# Side-chain changes in a nanobody against an Entamoeba FERM domain-containing protein

The target was a FERM domain-containing protein from Entamoeba, and the sequence used may represent one domain of it. The site centred on a loop and the strand that follows it, with further contacts near the end of a helix and in an acidic stretch toward the C-terminus.

Target sequence: MTKVVTMRIRFPKTYPVIYKTLRVDGELTVKASIEFIAEALHMPPEDGIGLYLPSAKKWLDNGTTLATYQEDIGEEDNVEYKYLNGKDEEEEEGNKKKKSGGCIFL

Starting nanobody (VHH): QVQLQESGGGLVQAGGSLRLSCTTSGFTFSLNIISWFRQAPGEEREFVGRIDLIDGKIRYADSVKGRFTISRDNAKNTFYLQMNSLKTEDTAVYYCAAFDMVTQDVYWGQGTQVTVSS

Structure prediction before any mutation:
Amino acid sequence: MTKVVTMRIRFPKTYPVIYKTLRVDGELTVKASIEFIAEALHMPPEDGIGLYLPSAKKWLDNGTTLATYQEDIGEEDNVEYKYLNGKDEEEEEGNKKKKSGGCIFL
Amino acid sequence: QVQLQESGGGLVQAGGSLRLSCTTSGFTFSLNIISWFRQAPGEEREFVGRIDLIDGKIRYADSVKGRFTISRDNAKNTFYLQMNSLKTEDTAVYYCAAFDMVTQDVYWGQGTQVTVSS
Repeated sequence: MTKVVTMRIRFPKTYPVIYKTLRVDGELTVKASIEFIAEALHMPPEDGIGLYLPSAKKWLDNGTTLATYQEDIGEEDNVEYKYLNGKDEEEEEGNKKKKSGGCIFL
Repeated sequence: QVQLQESGGGLVQAGGSLRLSCTTSGFTFSLNIISWFRQAPGEEREFVGRIDLIDGKIRYADSVKGRFTISRDNAKNTFYLQMNSLKTEDTAVYYCAAFDMVTQDVYWGQGTQVTVSS
């Protein structure tokens, strides 16, 4: 039986979607999972996108199956679908911002 | 269902201005963002700007910042994209999109063509 990995996914600020919960075939590689997610948004996949686990501070390896990370993903509130180089990560004007150890672009 | 309809596209000379409208209808209670995207032939759809309906914050792509302005009408069901200082590279089909925070779905309009001639 194919394992299903359920993830609440958060997207870049230049996307039309803020978050979406998806059930993804765990036999897909992380790379193929990124393509599946883009298709679910009706958007072409972009180069330079990865999946990131913010609590574990861990990027998922593109060549590894998604199911390999199922325990790690289960410990996250959200999985981040974001640019590997941190593109478009910047402080939003007017929002109260919690202190964070993450990368910030201006 | 949320429905979106763009209007206001057309032919304009470089340096000119054009205002696009996006009218929302249907069940709009849980809409969280209205976004503008554009797509030129043979290209991927490109972010132009968005307005957050909860806090009113507006964000623009760098390529249009200072030239394009997003606003909302008093009835709060029509959103505008004011495009000034237009360039030939602004030629595209322009789409509006709405994110519904309850369904977690994005709803797209049908698009309106903008053509900027030199």

All structures and binding outcomes described here were computed, and none was measured. Residues are numbered sequentially along each chain, not by an antibody scheme.

In the starting complex, the binder's CDR3 ran along target residues Pro16 to Thr21, and CDR1 touched target Ile18. CDR2 met target Lys13 and the acidic stretch, while framework residues lay against target Thr14, Tyr15, Pro16 and Pro44. Each variant was made from the best design so far, called the incumbent, and compared with it.

## CDR3 and CDR2 at the edges of the site

Variant 1 changed Gln104 to Glu in the binder's CDR3, and predicted binding was about the same. Like glutamine, glutamate rested against target Tyr19 and Lys20, formed a main-chain hydrogen bond to Lys20 and bonded to the Thr21 backbone. The pose shifted and a further hydrogen bond to Thr21 appeared, without evident benefit. The starting design remained the incumbent.

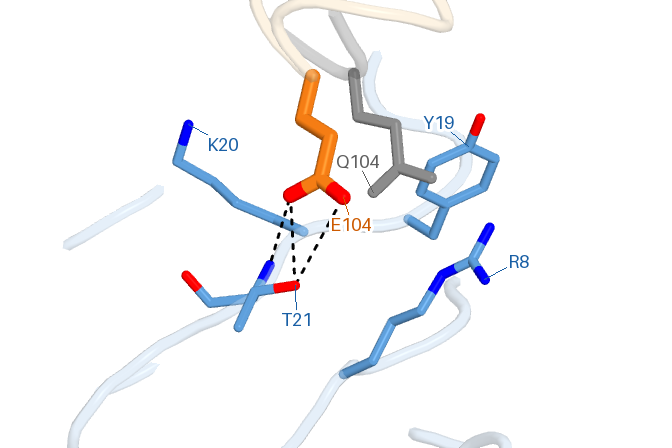
Binder Gln104 to Glu, with the old side chain in gray, the new one in orange, and target Arg8, Tyr19, Lys20 and Thr21 in blue. The close-ups each come from a single predicted structure, whose polar contacts are dashed; the description keeps to bonds found in a majority of the models.

Variant 2, Lys57 to Thr in CDR2, left predicted binding essentially unchanged. The lysine had touched target Gly94, whereas the shorter threonine found no lasting partner, and binder Gln104 gained a hydrogen bond to target Thr21. The glycine contact therefore appeared dispensable. The change was not kept.

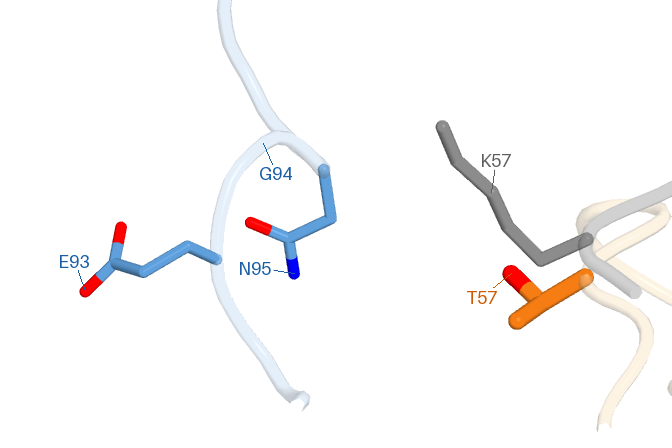
Binder Lys57 to Thr, beside target Glu93, Gly94 and Asn95.

## CDR3 and the hydrophobic centre of the site

Variant 3 changed Phe99 to Trp in CDR3, and predicted binding was much stronger. Both rings lay against target Val17, Ile18 and Tyr19, but tryptophan also formed a hydrogen bond to the Tyr19 backbone. The pose shifted, bringing binder Ser35 against target Pro16 and letting binder Trp108 bond to the backbone of target Leu41. The indole probably suited this spot because it combines a broad nonpolar face with an NH donor that phenylalanine lacks. This variant became the incumbent.

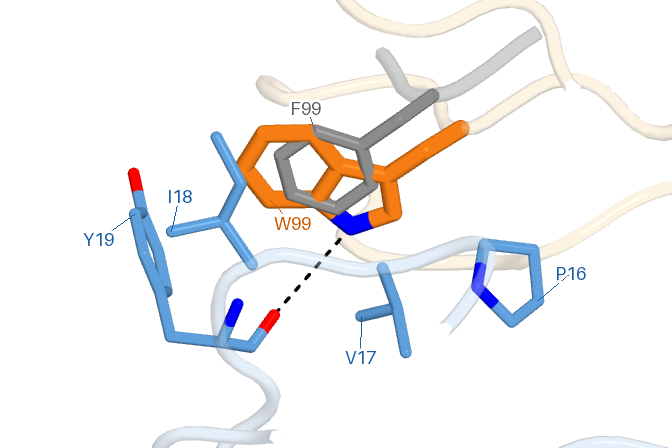
Binder Phe99 to Trp, with target Pro16, Val17, Ile18 and Tyr19.

Variant 4, Val106 to Leu in CDR3, was expected to be a stronger binder. Leucine kept valine's contacts with target Pro16 and Val17 and also reached Leu41, suggesting that its extra length filled a nonpolar space. Elsewhere, binder Phe37 met target Met43, binder Glu44 returned to target Pro44, and binder Met101 recovered its main-chain bond to target Tyr19. The salt bridge from binder Asp105 to target Lys20 was lost. Leu106 was carried forward with Trp99.

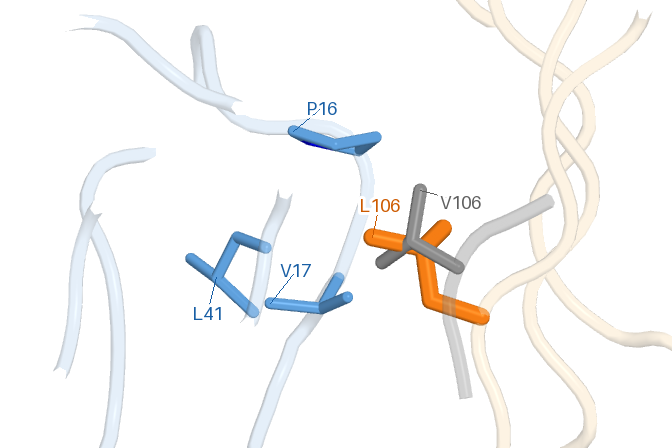
Binder Val106 to Leu, with target Pro16, Val17 and Leu41.

## The target strand and the loop before it

Variant 5 combined Thr28 to Ile in CDR1 with Gln104 to Glu in CDR3, and predicted binding was stronger. The contacts did not explain why. Position 28 had no stable target contact before or after, and Glu104 reproduced the incumbent glutamine's interactions with target Tyr19, Lys20 and Thr21. Glutamate alone had been neutral in variant 1, but in a different background, so neither change could be given the credit. Both passed into the new incumbent.

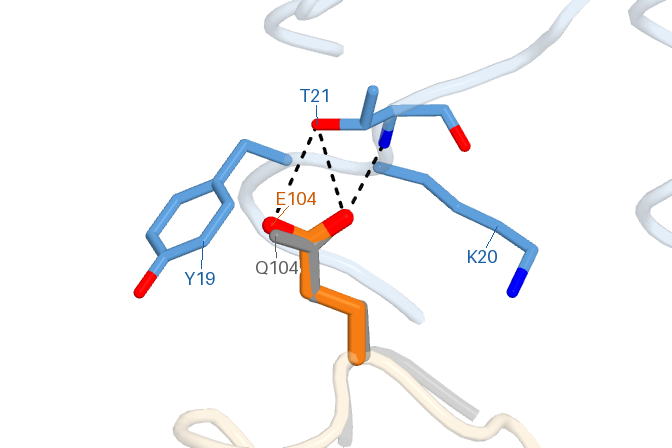
Binder Gln104 to Glu, alongside target Tyr19, Lys20 and Thr21.

In variant 6, changing Met101 to Phe in CDR3 made no appreciable difference to predicted binding. Either residue bonded to target Tyr19 through its own main chain, which probably explains why a different side chain was tolerated. The incumbent kept methionine.

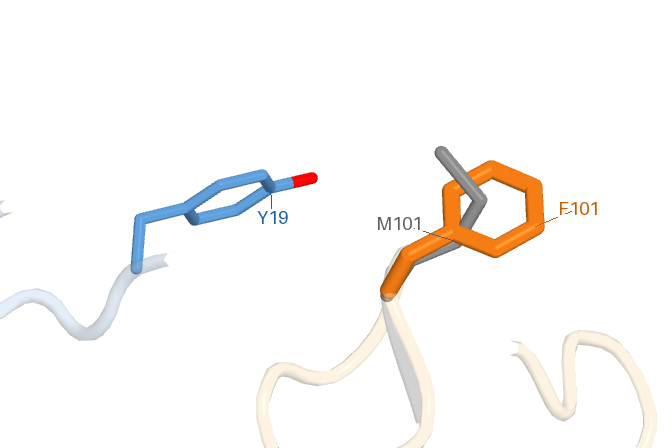
Binder Met101 to Phe, next to target Tyr19.

Variant 7 changed Trp99 to Asp and Met101 to Ile, both in CDR3, and was expected to be a much weaker binder. Asp99 touched only target Val17, giving up the contacts with Ile18 and Tyr19. Ile101 lacked the main-chain bond to target Tyr19, and binder Glu104 no longer lay against that residue. A small, charged side chain plausibly fitted this nonpolar surface poorly, although the branched isoleucine may also have disturbed the loop. Neither change was kept.

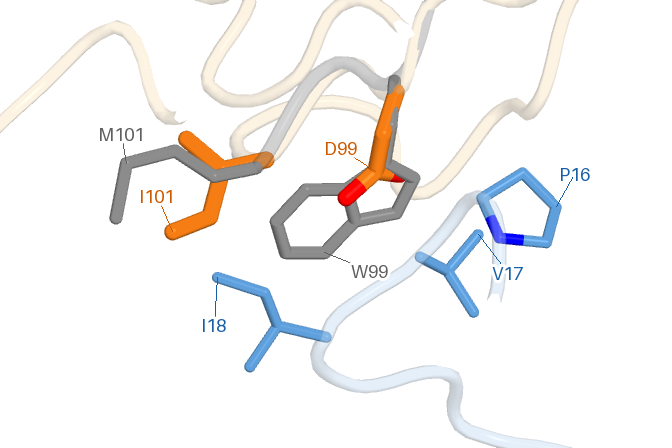
Binder Trp99 to Asp and Met101 to Ile near target Pro16, Val17 and Ile18, with the old binder superimposed on the new pose.

Variant 8 paired Arg50 to Tyr in CDR2 with Leu106 to Val in CDR3, and predicted binding was far weaker. No reliable pose emerged, so the new contacts were unknown. In the incumbent, Arg50 had lain against target Lys13 and bonded to the backbone of Lys13 and Tyr15, while Leu106 had reached target Leu41. Restoring valine reversed an earlier gain, and tyrosine probably could not reproduce arginine's bonds, but the effects were not separable. The incumbent stood.

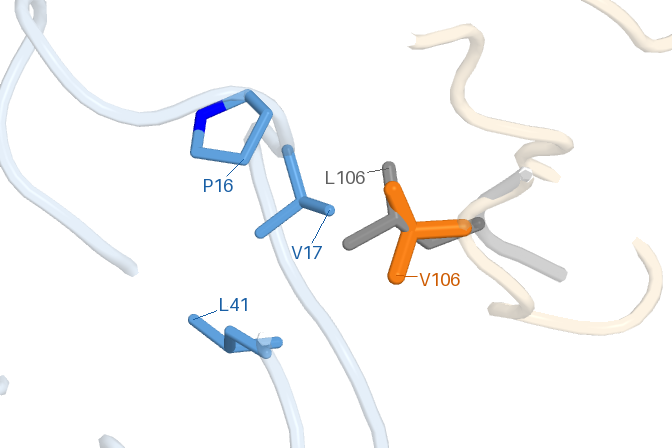
Binder Leu106 to Val near target Pro16, Val17 and Leu41, with the variant superimposed on the earlier design's pose.

## CDR1 and CDR3 around target Pro16 to Lys20

Variant 9, Ile33 to Leu in CDR1, was predicted to bind about as strongly as the incumbent. Isoleucine had touched target Ile18, whereas leucine touched Pro16 and Val17. This looked like an even exchange of nonpolar contacts along the same loop, and Ile33 stayed.

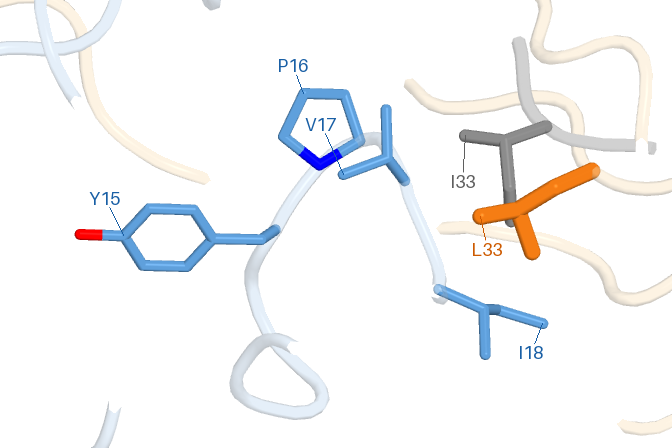
Binder Ile33 to Leu, with target Tyr15, Pro16, Val17 and Ile18.

Variant 10 changed Ser35 to Phe in CDR1 and Trp99 to Ile in CDR3, giving much weaker predicted binding. The binder could not be placed with confidence. Ser35 had sat against target Pro16, where a phenyl ring may not fit, and isoleucine offers neither tryptophan's broad face nor its donor for the target Tyr19 backbone. Either change or both could have been responsible, and both were discarded.

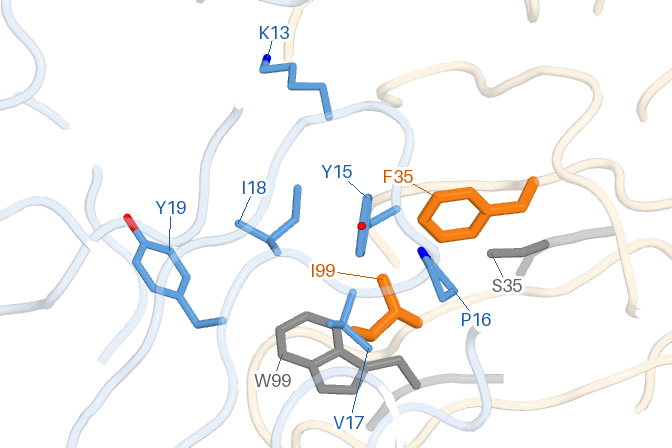
Binder Ser35 to Phe and Trp99 to Ile, with target Lys13 and Tyr15 through Tyr19.

With Asp105 to Gln in CDR3, variant 11 was expected to be a weaker binder. Both side chains only grazed target Lys20, so the contacts gave no clear reason. Aspartate's negative charge may still have attracted the lysine without a stable salt bridge, and it was retained.

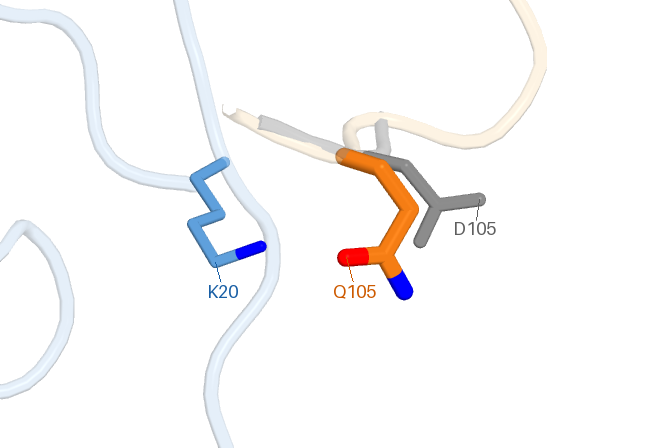
Binder Asp105 to Gln, near target Lys20.

Variant 12 changed Asn32 to Tyr in CDR1, and predicted binding stayed about level. Asparagine had made only marginal contact with target Ile18, and the larger ring did no more, suggesting a position on the rim of the interface. The change was not adopted.

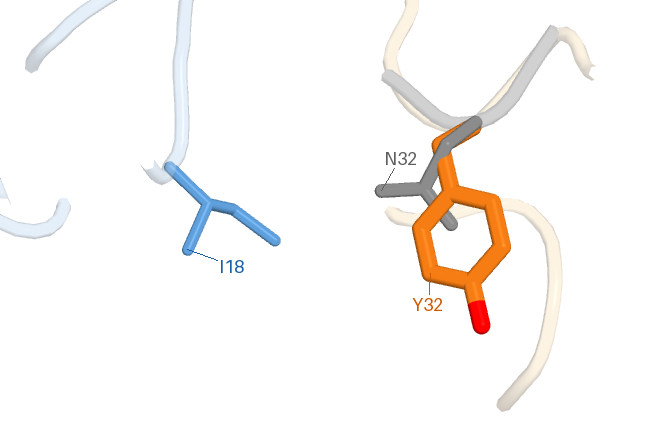
Binder Asn32 to Tyr, near target Ile18.

Variant 13, Leu106 to Phe in CDR3, had far weaker predicted binding. Phenylalanine still touched target Pro16 but exchanged Val17 and Leu41 for Ile18. The pose shifted, separating binder Phe37 from target Tyr15 and Met43, and binder Glu44 from target Pro44. Together with variant 4, this suggested a space of limited size, which valine underfilled and a rigid aromatic ring could not enter without moving the binder. Leucine stayed.

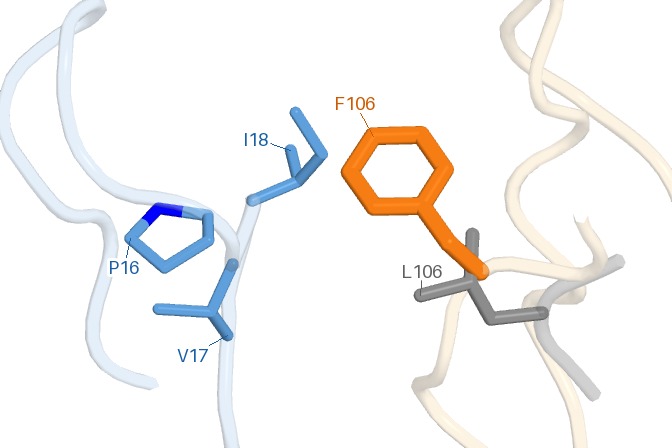
Binder Leu106 to Phe near target Pro16, Val17 and Ile18, with the old binder superimposed on the new pose.

## Polar contacts of CDR2 and CDR3

Variant 14 changed Arg50 to Ile and Arg59 to Gln in CDR2, and predicted binding was weaker. Ile50 merely brushed target Lys13 and Tyr15, without arginine's hydrogen bonds to their backbone. Gln59 had little contact with target Lys13 and lacked the salt bridge that Arg59 had made with target Asp88. Either loss could have mattered, and the incumbent kept both arginines.

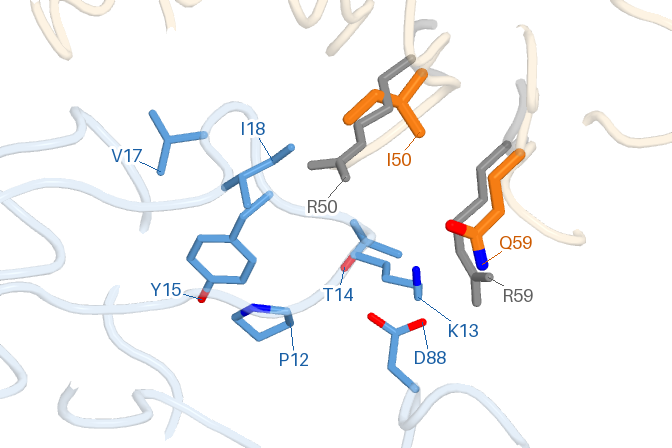
Binder Arg50 to Ile and Arg59 to Gln, with target Pro12 through Tyr15, Val17, Ile18 and Asp88.

Variant 15, Glu104 to Tyr in CDR3, was expected to be a much weaker binder. Its pose was too uncertain for contacts to be assigned. Glutamate had fitted against target Tyr19 and Lys20 while hydrogen bonding to Thr21, an arrangement that a bulky ring with a more distant polar group probably could not match. The incumbent was unchanged.

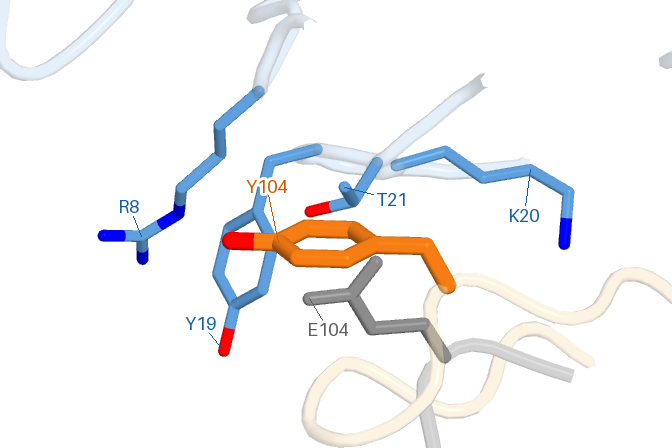
Binder Glu104 to Tyr near target Arg8, Tyr19, Lys20 and Thr21, with the variant superimposed on the earlier design's pose.

In variant 16, changing Arg50 to Pro in CDR2 made predicted binding far weaker. The complex had no well-defined arrangement. Proline cannot donate the hydrogen bonds that arginine had made to the backbone of target Lys13 and Tyr15, and it may also have distorted the binder's own strand. It was not kept.

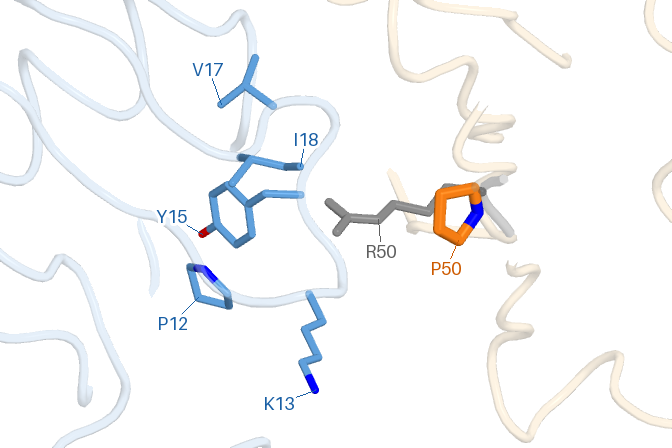
Binder Arg50 to Pro near target Pro12, Lys13, Tyr15, Val17 and Ile18, with the variant superimposed on the earlier design's pose.

Variant 17 changed Arg50 to Ser, and predicted binding was much weaker. Serine made no persistent contact with the target, presumably being too short to reach the backbone of Lys13 and Tyr15. Because serine lacks proline's conformational restrictions, this single change pointed more directly to the value of the arginine side chain, which was retained.

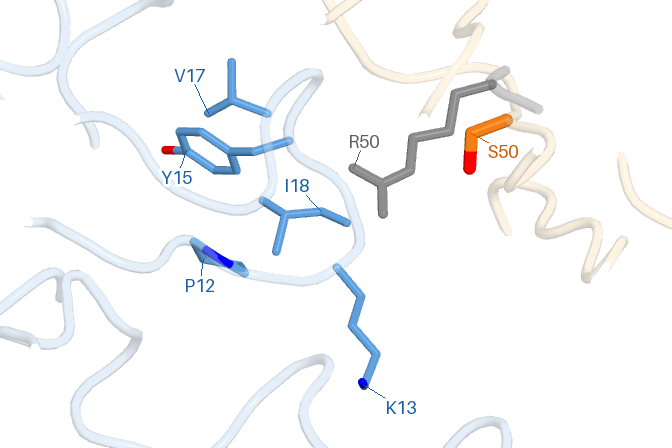
Binder Arg50 to Ser, with target Pro12, Lys13, Tyr15, Val17 and Ile18.

Variant 18, Glu104 to Leu in CDR3, gave far weaker predicted binding. No dependable pose was obtained. Leucine is close to glutamate in size, but its side chain cannot hydrogen bond to target Thr21. Since glutamine and glutamate had both been accommodated and tyrosine had not, the position seemed to need a slender side chain with a polar tip, charged or otherwise. Glu104 remained.

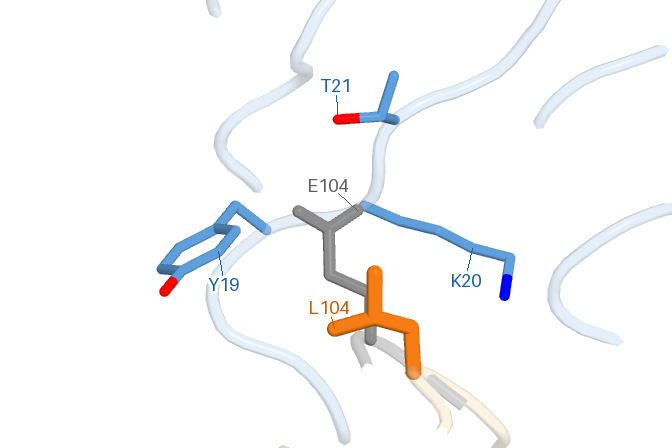
Binder Glu104 to Leu, with target Tyr19, Lys20 and Thr21.

Variant 19 combined Arg50 to Gly with Arg59 to Glu in CDR2 and was expected to be a much weaker binder. Its placement on the target was unresolved. Glycine removed the side chain that had held the target loop, and glutamate may have repelled target Asp88. Other changes at position 50 had been very costly alone, so the contribution of position 59 could not be judged. Neither change was adopted.

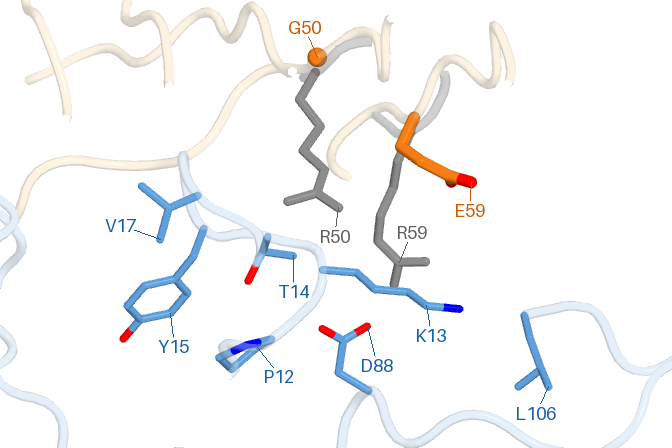
Binder Arg50 to Gly and Arg59 to Glu, superimposed on the earlier design's pose, with target residues including Pro12 through Tyr15, Val17 and Asp88.

## The whole interface

The best design was variant 5, which carried Thr28 to Ile, Phe99 to Trp, Gln104 to Glu and Val106 to Leu. Its predicted binding was much stronger than that of the starting nanobody, and its interface was modelled with confidence.

Final sequence: QVQLQESGGGLVQAGGSLRLSCTTSGFIFSLNIISWFRQAPGEEREFVGRIDLIDGKIRYADSVKGRFTISRDNAKNTFYLQMNSLKTEDTAVYYCAAWDMVTEDLYWGQGTQVTVSS

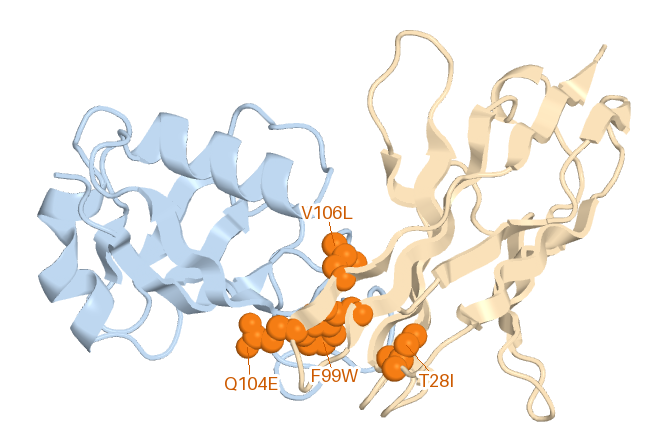
The whole final complex, with the target in pale blue, the binder in pale orange and the side chains that differ from the start as orange spheres.

The predictions favored a binder that covered the target's nonpolar Pro16 to Tyr19 segment while hydrogen bonding to the backbone within and around it. Tryptophan at binder position 99 did both, and leucine at 106 appeared suitably sized to reach target Leu41. On the flanks, they favored arginine at 50, a long donor for the backbone of target Lys13 and Tyr15, and glutamate or glutamine at 104 for target Thr21. Aspartate was preferred to glutamine at 105. Binder Phe37, Glu44, Phe47 and Trp108 supplied framework contacts but were never varied, and the roles of Ile28, Ser35 and Arg59 were not isolated.

The predictions argued against phenylalanine at binder position 106, tyrosine or leucine at 104, and replacing Arg50. Both paired changes that removed Trp99 were also strongly disfavored. The single changes tried at binder positions 32, 33, 57 and 101 were tolerated but brought no predicted gain.